# Side-chain replacements in a minibinder against a Rieske domain protein

The target was a Rieske domain-containing protein from Bacteria candidate phyla.

Target sequence: MTAIRVPLADVAVGRPMLVEAEGARVVLVRVGDRVHALGDVCAHKGGPLSEGKLSGTRLACPWHGWMYDVRTGQCMFPGRGAAVASYAARMEGDDVLVELP

Starting binder sequence: SNYSPSELAQLFFNAAAIEEEMFKEQGNKKLAKLFKKFRKEFKKLAKLLKKADDKNDEKLRKKYTKQLEAIADEVAAL

Here is the predicted structure of the unmutated complex.
Amino acid sequence: MTAIRVPLADVAVGRPMLVEAEGARVVLVRVGDRVHALGDVCAHKGGPLSEGKLSGTRLACPWHGWMYDVRTGQCMFPGRGAAVASYAARMEGDDVLVELP
Amino acid sequence: SNYSPSELAQLFFNAAAIEEEMFKEQGNKKLAKLFKKFRKEFKKLAKLLKKADDKNDEKLRKKYTKQLEAIADEVAAL
């Protein structure tokens, strides 16, 4: 189990943040007092989810608008059946910990 | 994963609205206009599916569900 540690202060509420570590591209999303971590690569054509628009728990890819539930990584629209990775993430003191497989 | 067709249409309407706004913010007039069209189509289908549900009209429910799915397929093909 590999962990990524990011200062919590770097993860703004409502603003997706790209983290590149251990050969992985991960988008961190803070919604209220919870942090979610997803694979950054859209299941459609590989667009960068970290550059997309977050509305509540919904993250839209900036290329063609594929929409993901940040809590699960599941595509809500239009490719319901598609998904990106969803990683365990938690706040720990002044940090966010993300667990990579 | 077990959305009724009416609920699915509402979800697609909300998604298209967010996407329309996102593309406007990007300055992408082509996709903003396209997702404005999709938003309007999904809103119309949400109303039609609600009416079909209220009448328990399975024939209309199937008809409008197919139209909803066809538009979603158009989006997926972008």

All structures and effects described here were computed, and none was measured by experiment.

## Step 1: A16->S

A16->S, in the binder's first helix, gave a predicted gain. Neither alanine nor serine kept a steady contact with the target, and elsewhere binder I18 lost its packing against target R58. Serine adds a hydroxyl while staying small, but the contacts did not explain the benefit. The S16 variant became the best design so far.

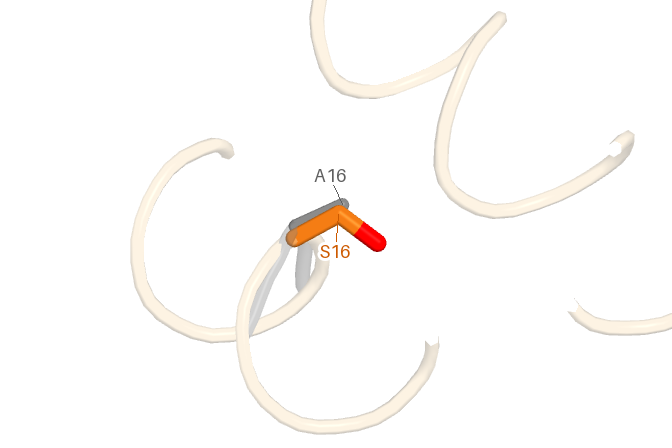
A16->S, with the old side chain in gray and the new one in orange; target residues, blue in the close-ups, are too distant to be drawn here. In every panel, a dashed line is a polar contact in that particular model; the text goes by what most predictions agree on, which may be fewer bonds.

## Step 2: F35->L

Predicted affinity fell sharply with F35->L in the second helix. The phenylalanine had only grazed target H64 and F77, yet the leucine variant could not be placed reliably on the target. The ring may have supported the binder's own helix packing just behind the interface, filling space that leucine could not. F35 stayed.

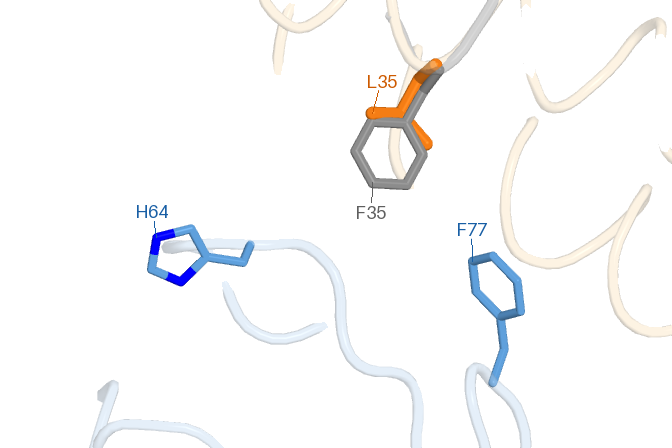
F35->L near target H64 and F77, with the variant overlaid on the earlier design's pose.

## Step 3: E19->Y + V75->L

The pair E19->Y + V75->L, in the first and third helices, produced a large predicted loss and was dropped. Binder E19 had rested against target G65, M67 and F77, and binder V75 against target F77 and P78. The variant had no dependable binding geometry. Larger side chains may have crowded target F77, though neither replacement could be blamed individually.

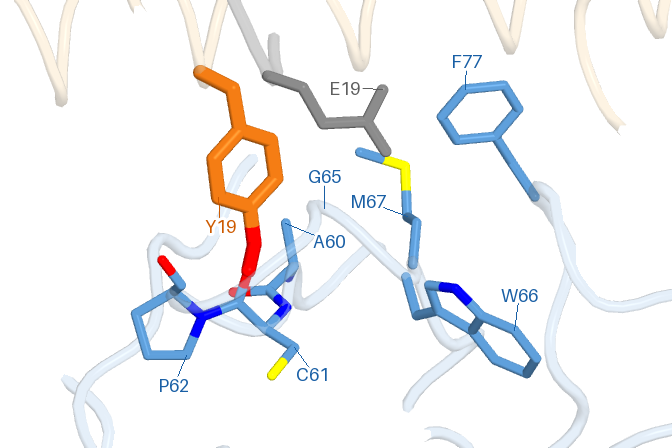
E19->Y with target A60, C61, P62, G65, W66, M67 and F77.

## Step 4: F12->H

F12->H, in the first helix, was predicted to diminish binding greatly. Phenylalanine had lain against target F77, whereas with histidine the binder's placement became uncertain. Histidine is also aromatic, but it is smaller and much more polar, so it was probably a poor partner for this hydrophobic patch. F12 was retained.

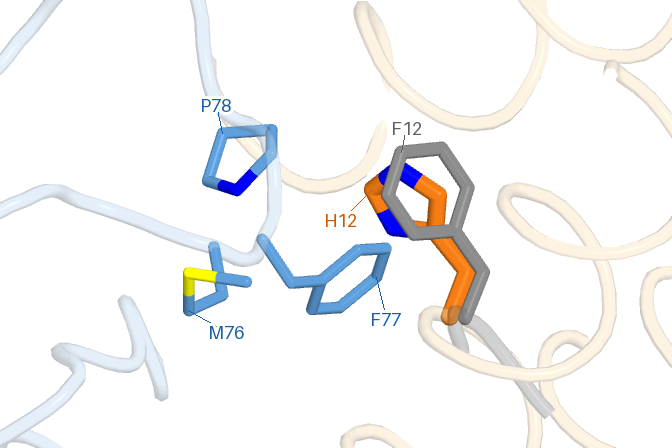
F12->H superimposed on the earlier design's pose, beside target M76, F77 and P78.

## Step 5: N14->E

Predicted binding improved with N14->E in the first helix. Asparagine had made no lasting contact with the target, while glutamate formed a salt bridge with target R58. The negative charge and extra reach likely let a previously idle position engage the arginine. E14 joined S16 in the best design so far.

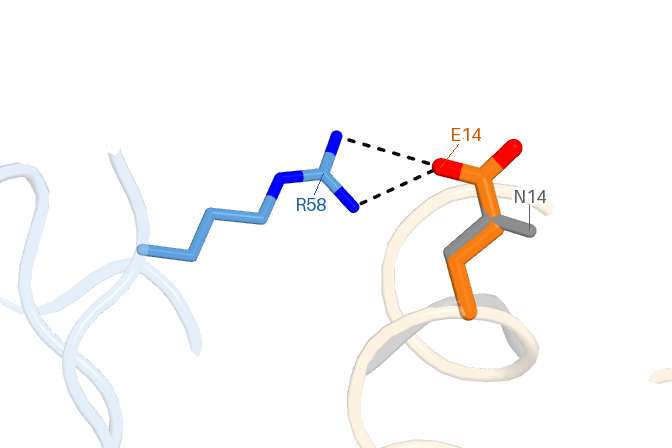
N14->E alongside target R58.

## Step 6: F12->Y

F12->Y left predicted binding essentially unchanged. Tyrosine preserved the contact with target F77 and also leaned against target R80, to no net advantage. Together with the histidine result, this suggested that the position needed a large, mostly nonpolar ring and could tolerate a hydroxyl at its tip. The binder kept F12.

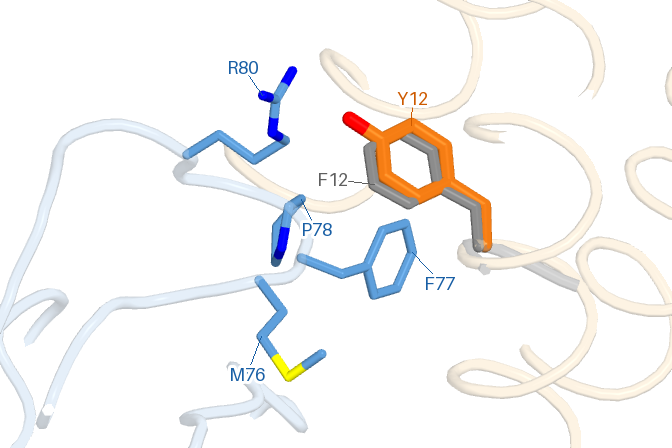
F12->Y among target M76, F77, P78 and R80.

## Step 7: E19->V + Q26->L

E19->V + Q26->L, both in the first helix, came out ahead in the prediction. Binder V19 kept the glutamate's contacts with target G65 and F77 but gave up target M67. Binder L26 packed against target P62, whose backbone had been hydrogen-bonded to the glutamine. Elsewhere, binder F12 gained contact with target P78 and binder F23 with target P62, while binder A76 lost its packing against target P78.

Nonpolar side chains plausibly suited this surface, since burying a carboxylate without a positive partner is costly and leucine fits well against a proline ring. The two contributions could not be separated, and both replacements were carried forward.

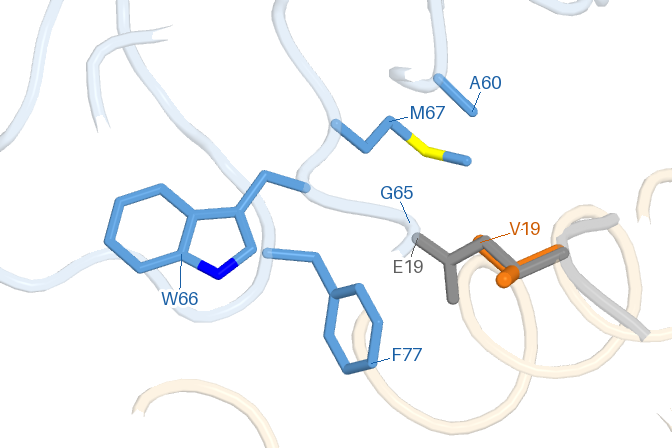
E19->V facing target A60, G65, W66, M67 and F77.

## Step 8: E14->D

Predicted affinity held steady with E14->D. The shorter aspartate lost the salt bridge and only brushed target R58, while a backbone hydrogen bond appeared between binder E69 and target R80. That bond may have compensated, or a negative charge near the arginine may have been enough. E14 remained in the best design so far.

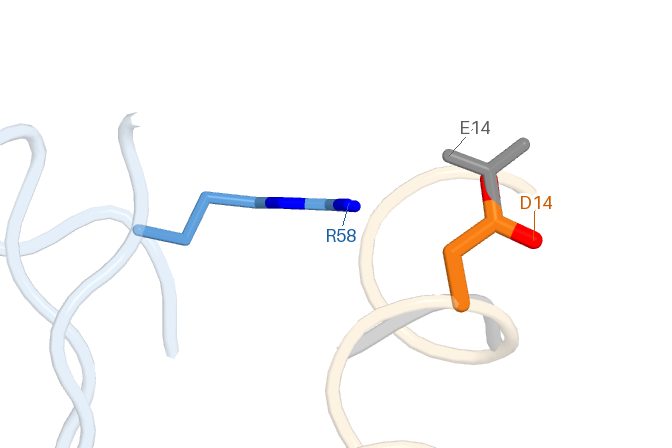
E14->D next to target R58.

## Step 9: A72->I

A72->I, in the third helix, brought neither a predicted gain nor a loss. Like alanine, isoleucine made only glancing contact with target P78 and R80. The added hydrophobic bulk apparently found no pocket to fill, and the replacement was not adopted.

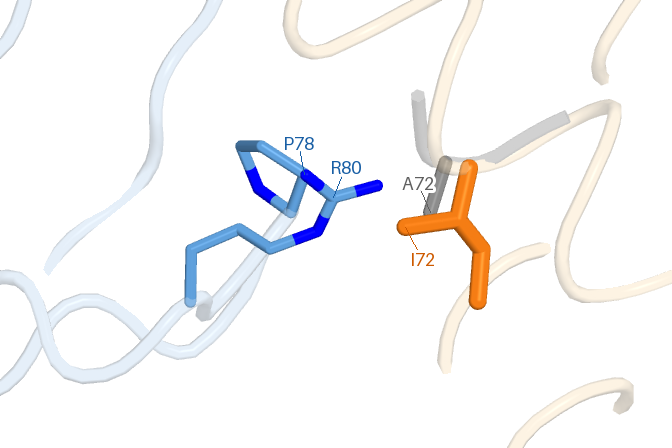
A72->I near target P78 and R80.

## Step 10: S16->Y + L31->I

Predicted binding was greatly reduced by S16->Y + L31->I, in the first and second helices. Where serine had just skimmed target F77, tyrosine pressed against target M67 and F77 and hydrogen-bonded to the backbone of target G65. Binder position 31 stayed marginal, adding a faint contact with target H64 to one with target W63.

The surroundings shifted too. New packing joined binder L11 to target R58, binder F12 to target M76 and binder F35 to target H64. However, binder E14 lost its salt bridge to target R58, and binder F12 and A15 lost their hold on target P78 and F77, respectively. The tyrosine may have made its contacts at the expense of a better overall fit, although its effect was not isolated. Both replacements were discarded.

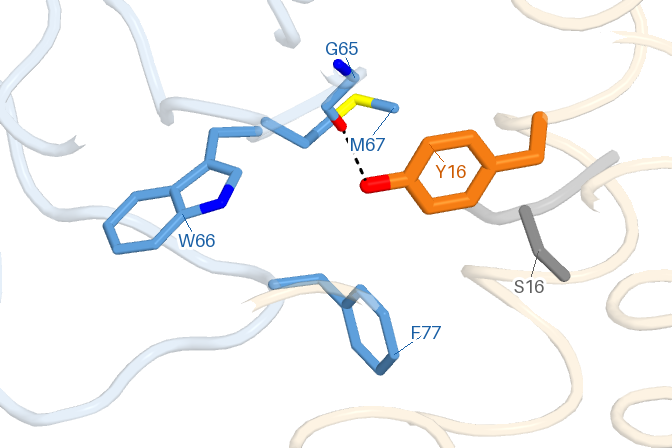
S16->Y with target G65, W66, M67 and F77.

## Step 11: A76->S

A76->S, late in the third helix, came out level in the prediction. The backbone hydrogen bond to target H44 survived, as main-chain bonds often do when a side chain changes, while the packing against target R80 disappeared. That packing seemed to matter little. A76 was kept.

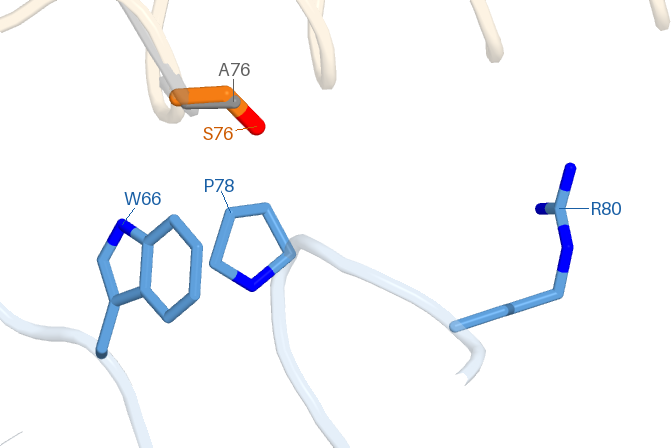
A76->S beside target W66, P78 and R80.

## Step 12: S16->V + V75->L

Combining S16->V + V75->L led to a predicted loss. Binder V16 packed against target F77, and binder L75 kept the contacts that V75 had made with target F77 and P78. Binder L8 and F12 gained contact with target R80, as did binder A76 with target P78. In exchange, binder L11, F12 and V19 lost their packing against target M76, P78 and F77, respectively.

Added bulk around target F77 may have shifted how the helices sat, but either replacement could have been responsible. Neither was carried forward.

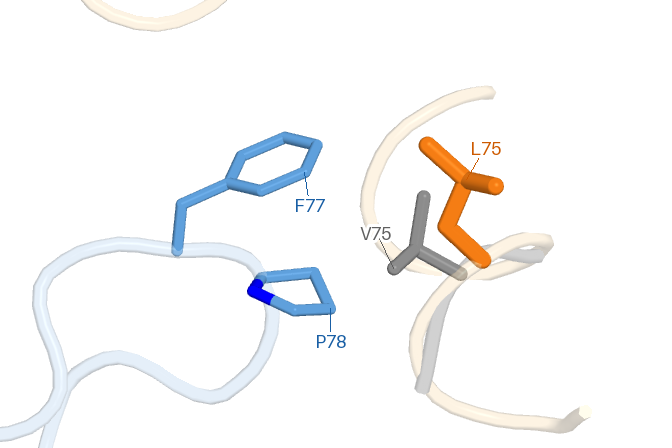
V75->L with target F77 and P78.

## Step 13: E25->Q

Predicted binding was about the same after E25->Q in the first helix. The salt bridge with target K53 became a hydrogen bond to the same lysine. A neutral polar partner of similar length therefore seemed sufficient here, though it offered no advantage, and E25 stayed.

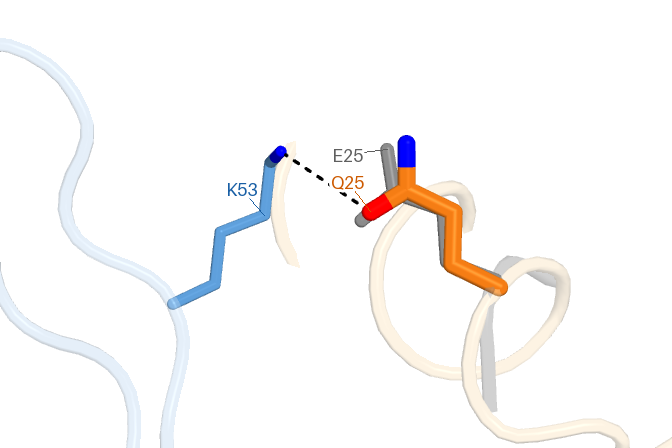
E25->Q alongside target K53.

## Step 14: L11->S

L11->S, in the first helix, had no appreciable effect on predicted affinity. Leucine had sat against target M76, and serine made no persistent contact in its place. This hydrophobic contact was probably peripheral, in contrast to that of the neighboring binder F12. The best design so far retained L11.

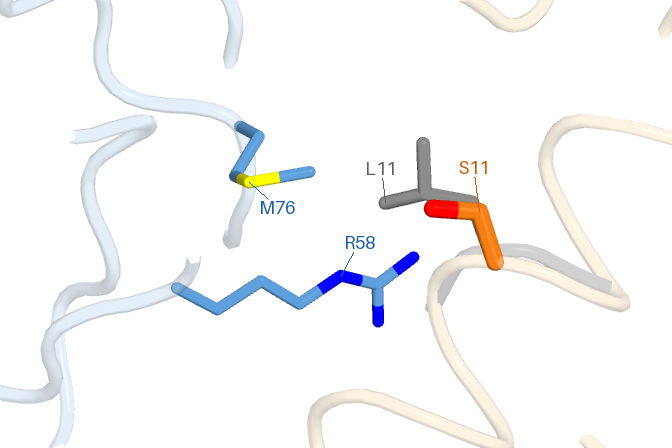
L11->S near target R58 and M76.

## Step 15: L78->I

With L78->I, in the loop at the binder's C-terminus, predicted binding was unchanged. Isoleucine still lay against target H64, but the backbone hydrogen bond to target K45 was gone. Either isomer apparently covered the histidine adequately, and the bond looked dispensable. L78 remained.

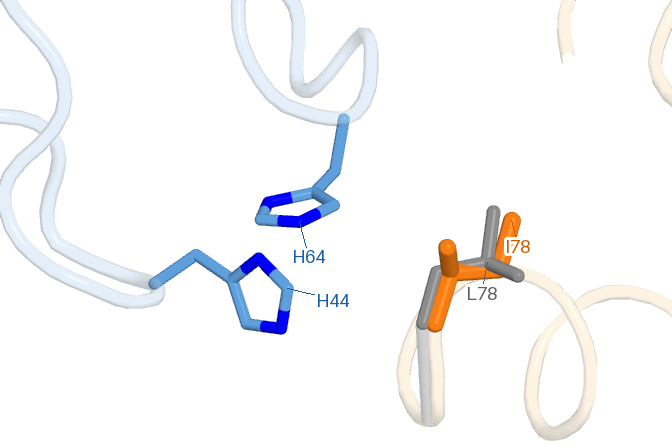
L78->I beside target H44 and H64.

## Step 16: F23->M

F23->M, in the first helix, finished about even with the best design so far in the prediction. Phenylalanine had spanned target P62, W63, H64 and G65, of which methionine kept only H64. The backbone hydrogen bond between binder E69 and target R80 also appeared. A flexible nonpolar chain may have preserved the most useful part of the packing, but the contacts did not settle this. F23 was kept.

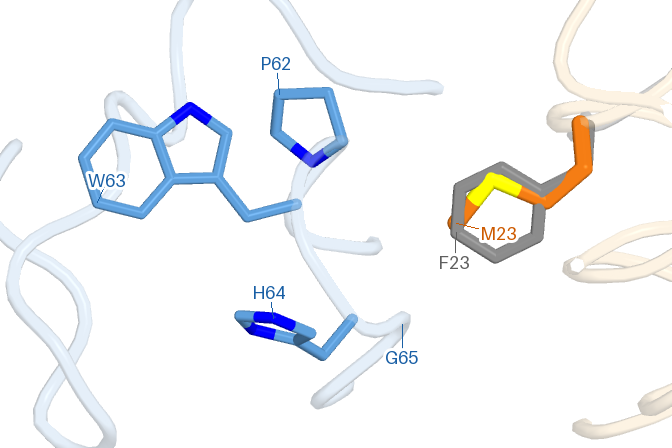
F23->M facing target P62, W63, H64 and G65.

## Step 17: S16->V + V19->E

S16->V + V19->E came out behind in the prediction and was set aside. Binder V16 again met target F77, and the restored E19 lay against target G65, M67 and F77. Binder L8 and F12 picked up target R80, and binder A76 picked up target P78. Meanwhile, binder F12, F23 and F35 lost their packing against target P78, P62 and F77, respectively.

Several of these shifts echoed step 12, hinting that valine at position 16 altered the fit. Returning a charge to a nonpolar patch could also have contributed.

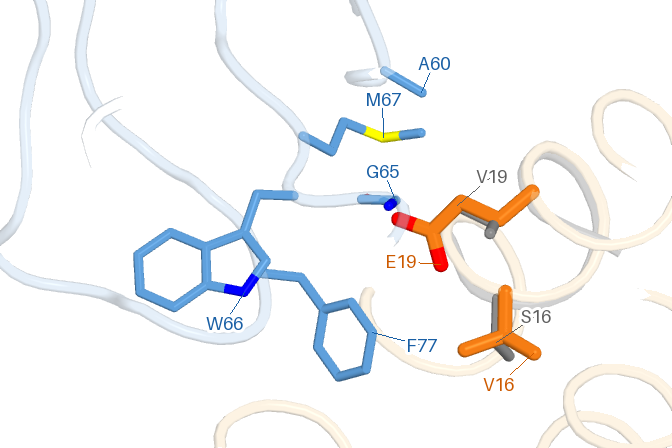
S16->V + V19->E with target A60, G65, W66, M67 and F77.

## Step 18: E21->D

Predicted affinity hardly moved with E21->D in the first helix. Glutamate had run alongside target K53, which the shorter aspartate scarcely reached. Binder E25 still supplied a salt bridge to that lysine, perhaps making the lost packing unimportant. E21 stayed in place.

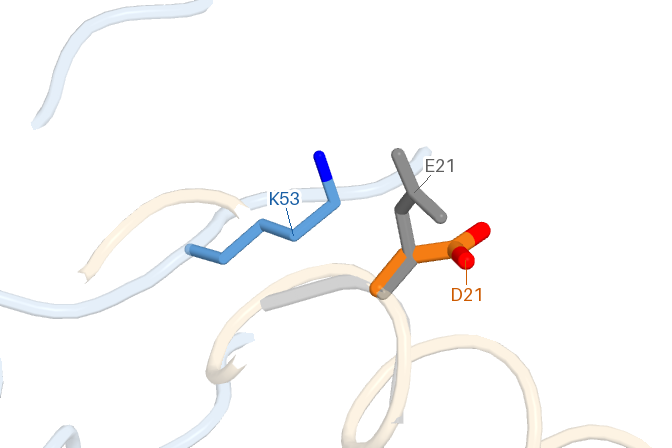
E21->D next to target K53.

## Step 19: A72->G

A72->G made no clear difference to predicted binding. Alanine's light touch on target P78 and R80 gave way to a backbone hydrogen bond with R80, and binder E69 formed one with that arginine too. Glycine tends to destabilize helices, which might have offset any benefit. With isoleucine also neutral, the position seemed simply permissive, and A72 was retained.

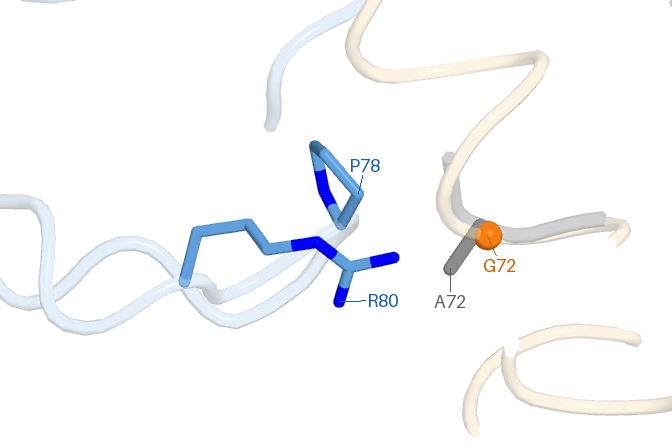
A72->G near target P78 and R80.

## The best design overall

The best design came from step 7 and carried N14->E + A16->S + E19->V + Q26->L. It showed a large predicted gain over the start, and its interface was modelled with confidence.

Final binder sequence: SNYSPSELAQLFFEASAIVEEMFKELGNKKLAKLFKKFRKEFKKLAKLLKKADDKNDEKLRKKYTKQLEAIADEVAAL

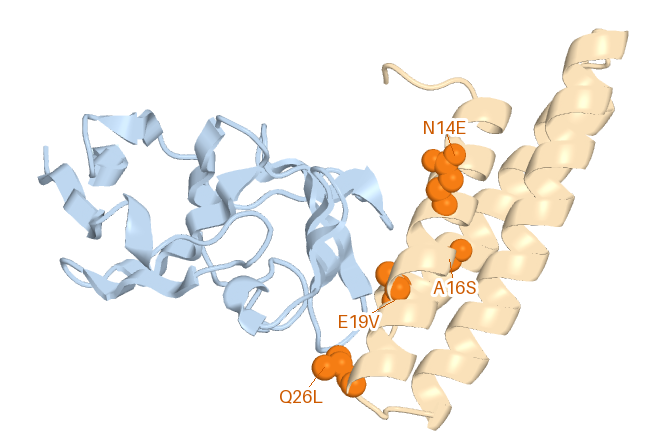
The whole final complex, with the target in pale blue, the binder in pale orange and the side chains that differ from the start as orange spheres.

## What this target wants from a binder

The predictions favored a close, nonpolar fit around target F77 and its neighbors M67 and P78, supplied by binder F12, A15, V19, F35, F42 and V75. Position 12 did best with phenylalanine or tyrosine, and position 35 with phenylalanine. Further along the interface, binder M22, F23 and L26 covered target P62 and nearby residues, with methionine tolerated at 23. Valine at 19 and leucine at 26 were favored as a pair. Binder A15, I18, M22 and F42 were never varied, so their importance rested on modelled contacts alone.

Around this patch, the predictions favored acidic or polar partners for the target's basic residues: an acid at binder position 14 for target R58, and glutamate or glutamine at binder position 25 for target K53. Binder D73, also untested, formed a salt bridge with target R80. Serine was the best residue tried at binder position 16, while positions 11, 21, 72, 76 and 78 accepted their replacements with little predicted effect.

The predictions argued against histidine at binder position 12, leucine at 35, and combinations that put larger side chains at 16, 19 or 75, next to target F77. In that region, even variants that formed new contacts were predicted to bind less well.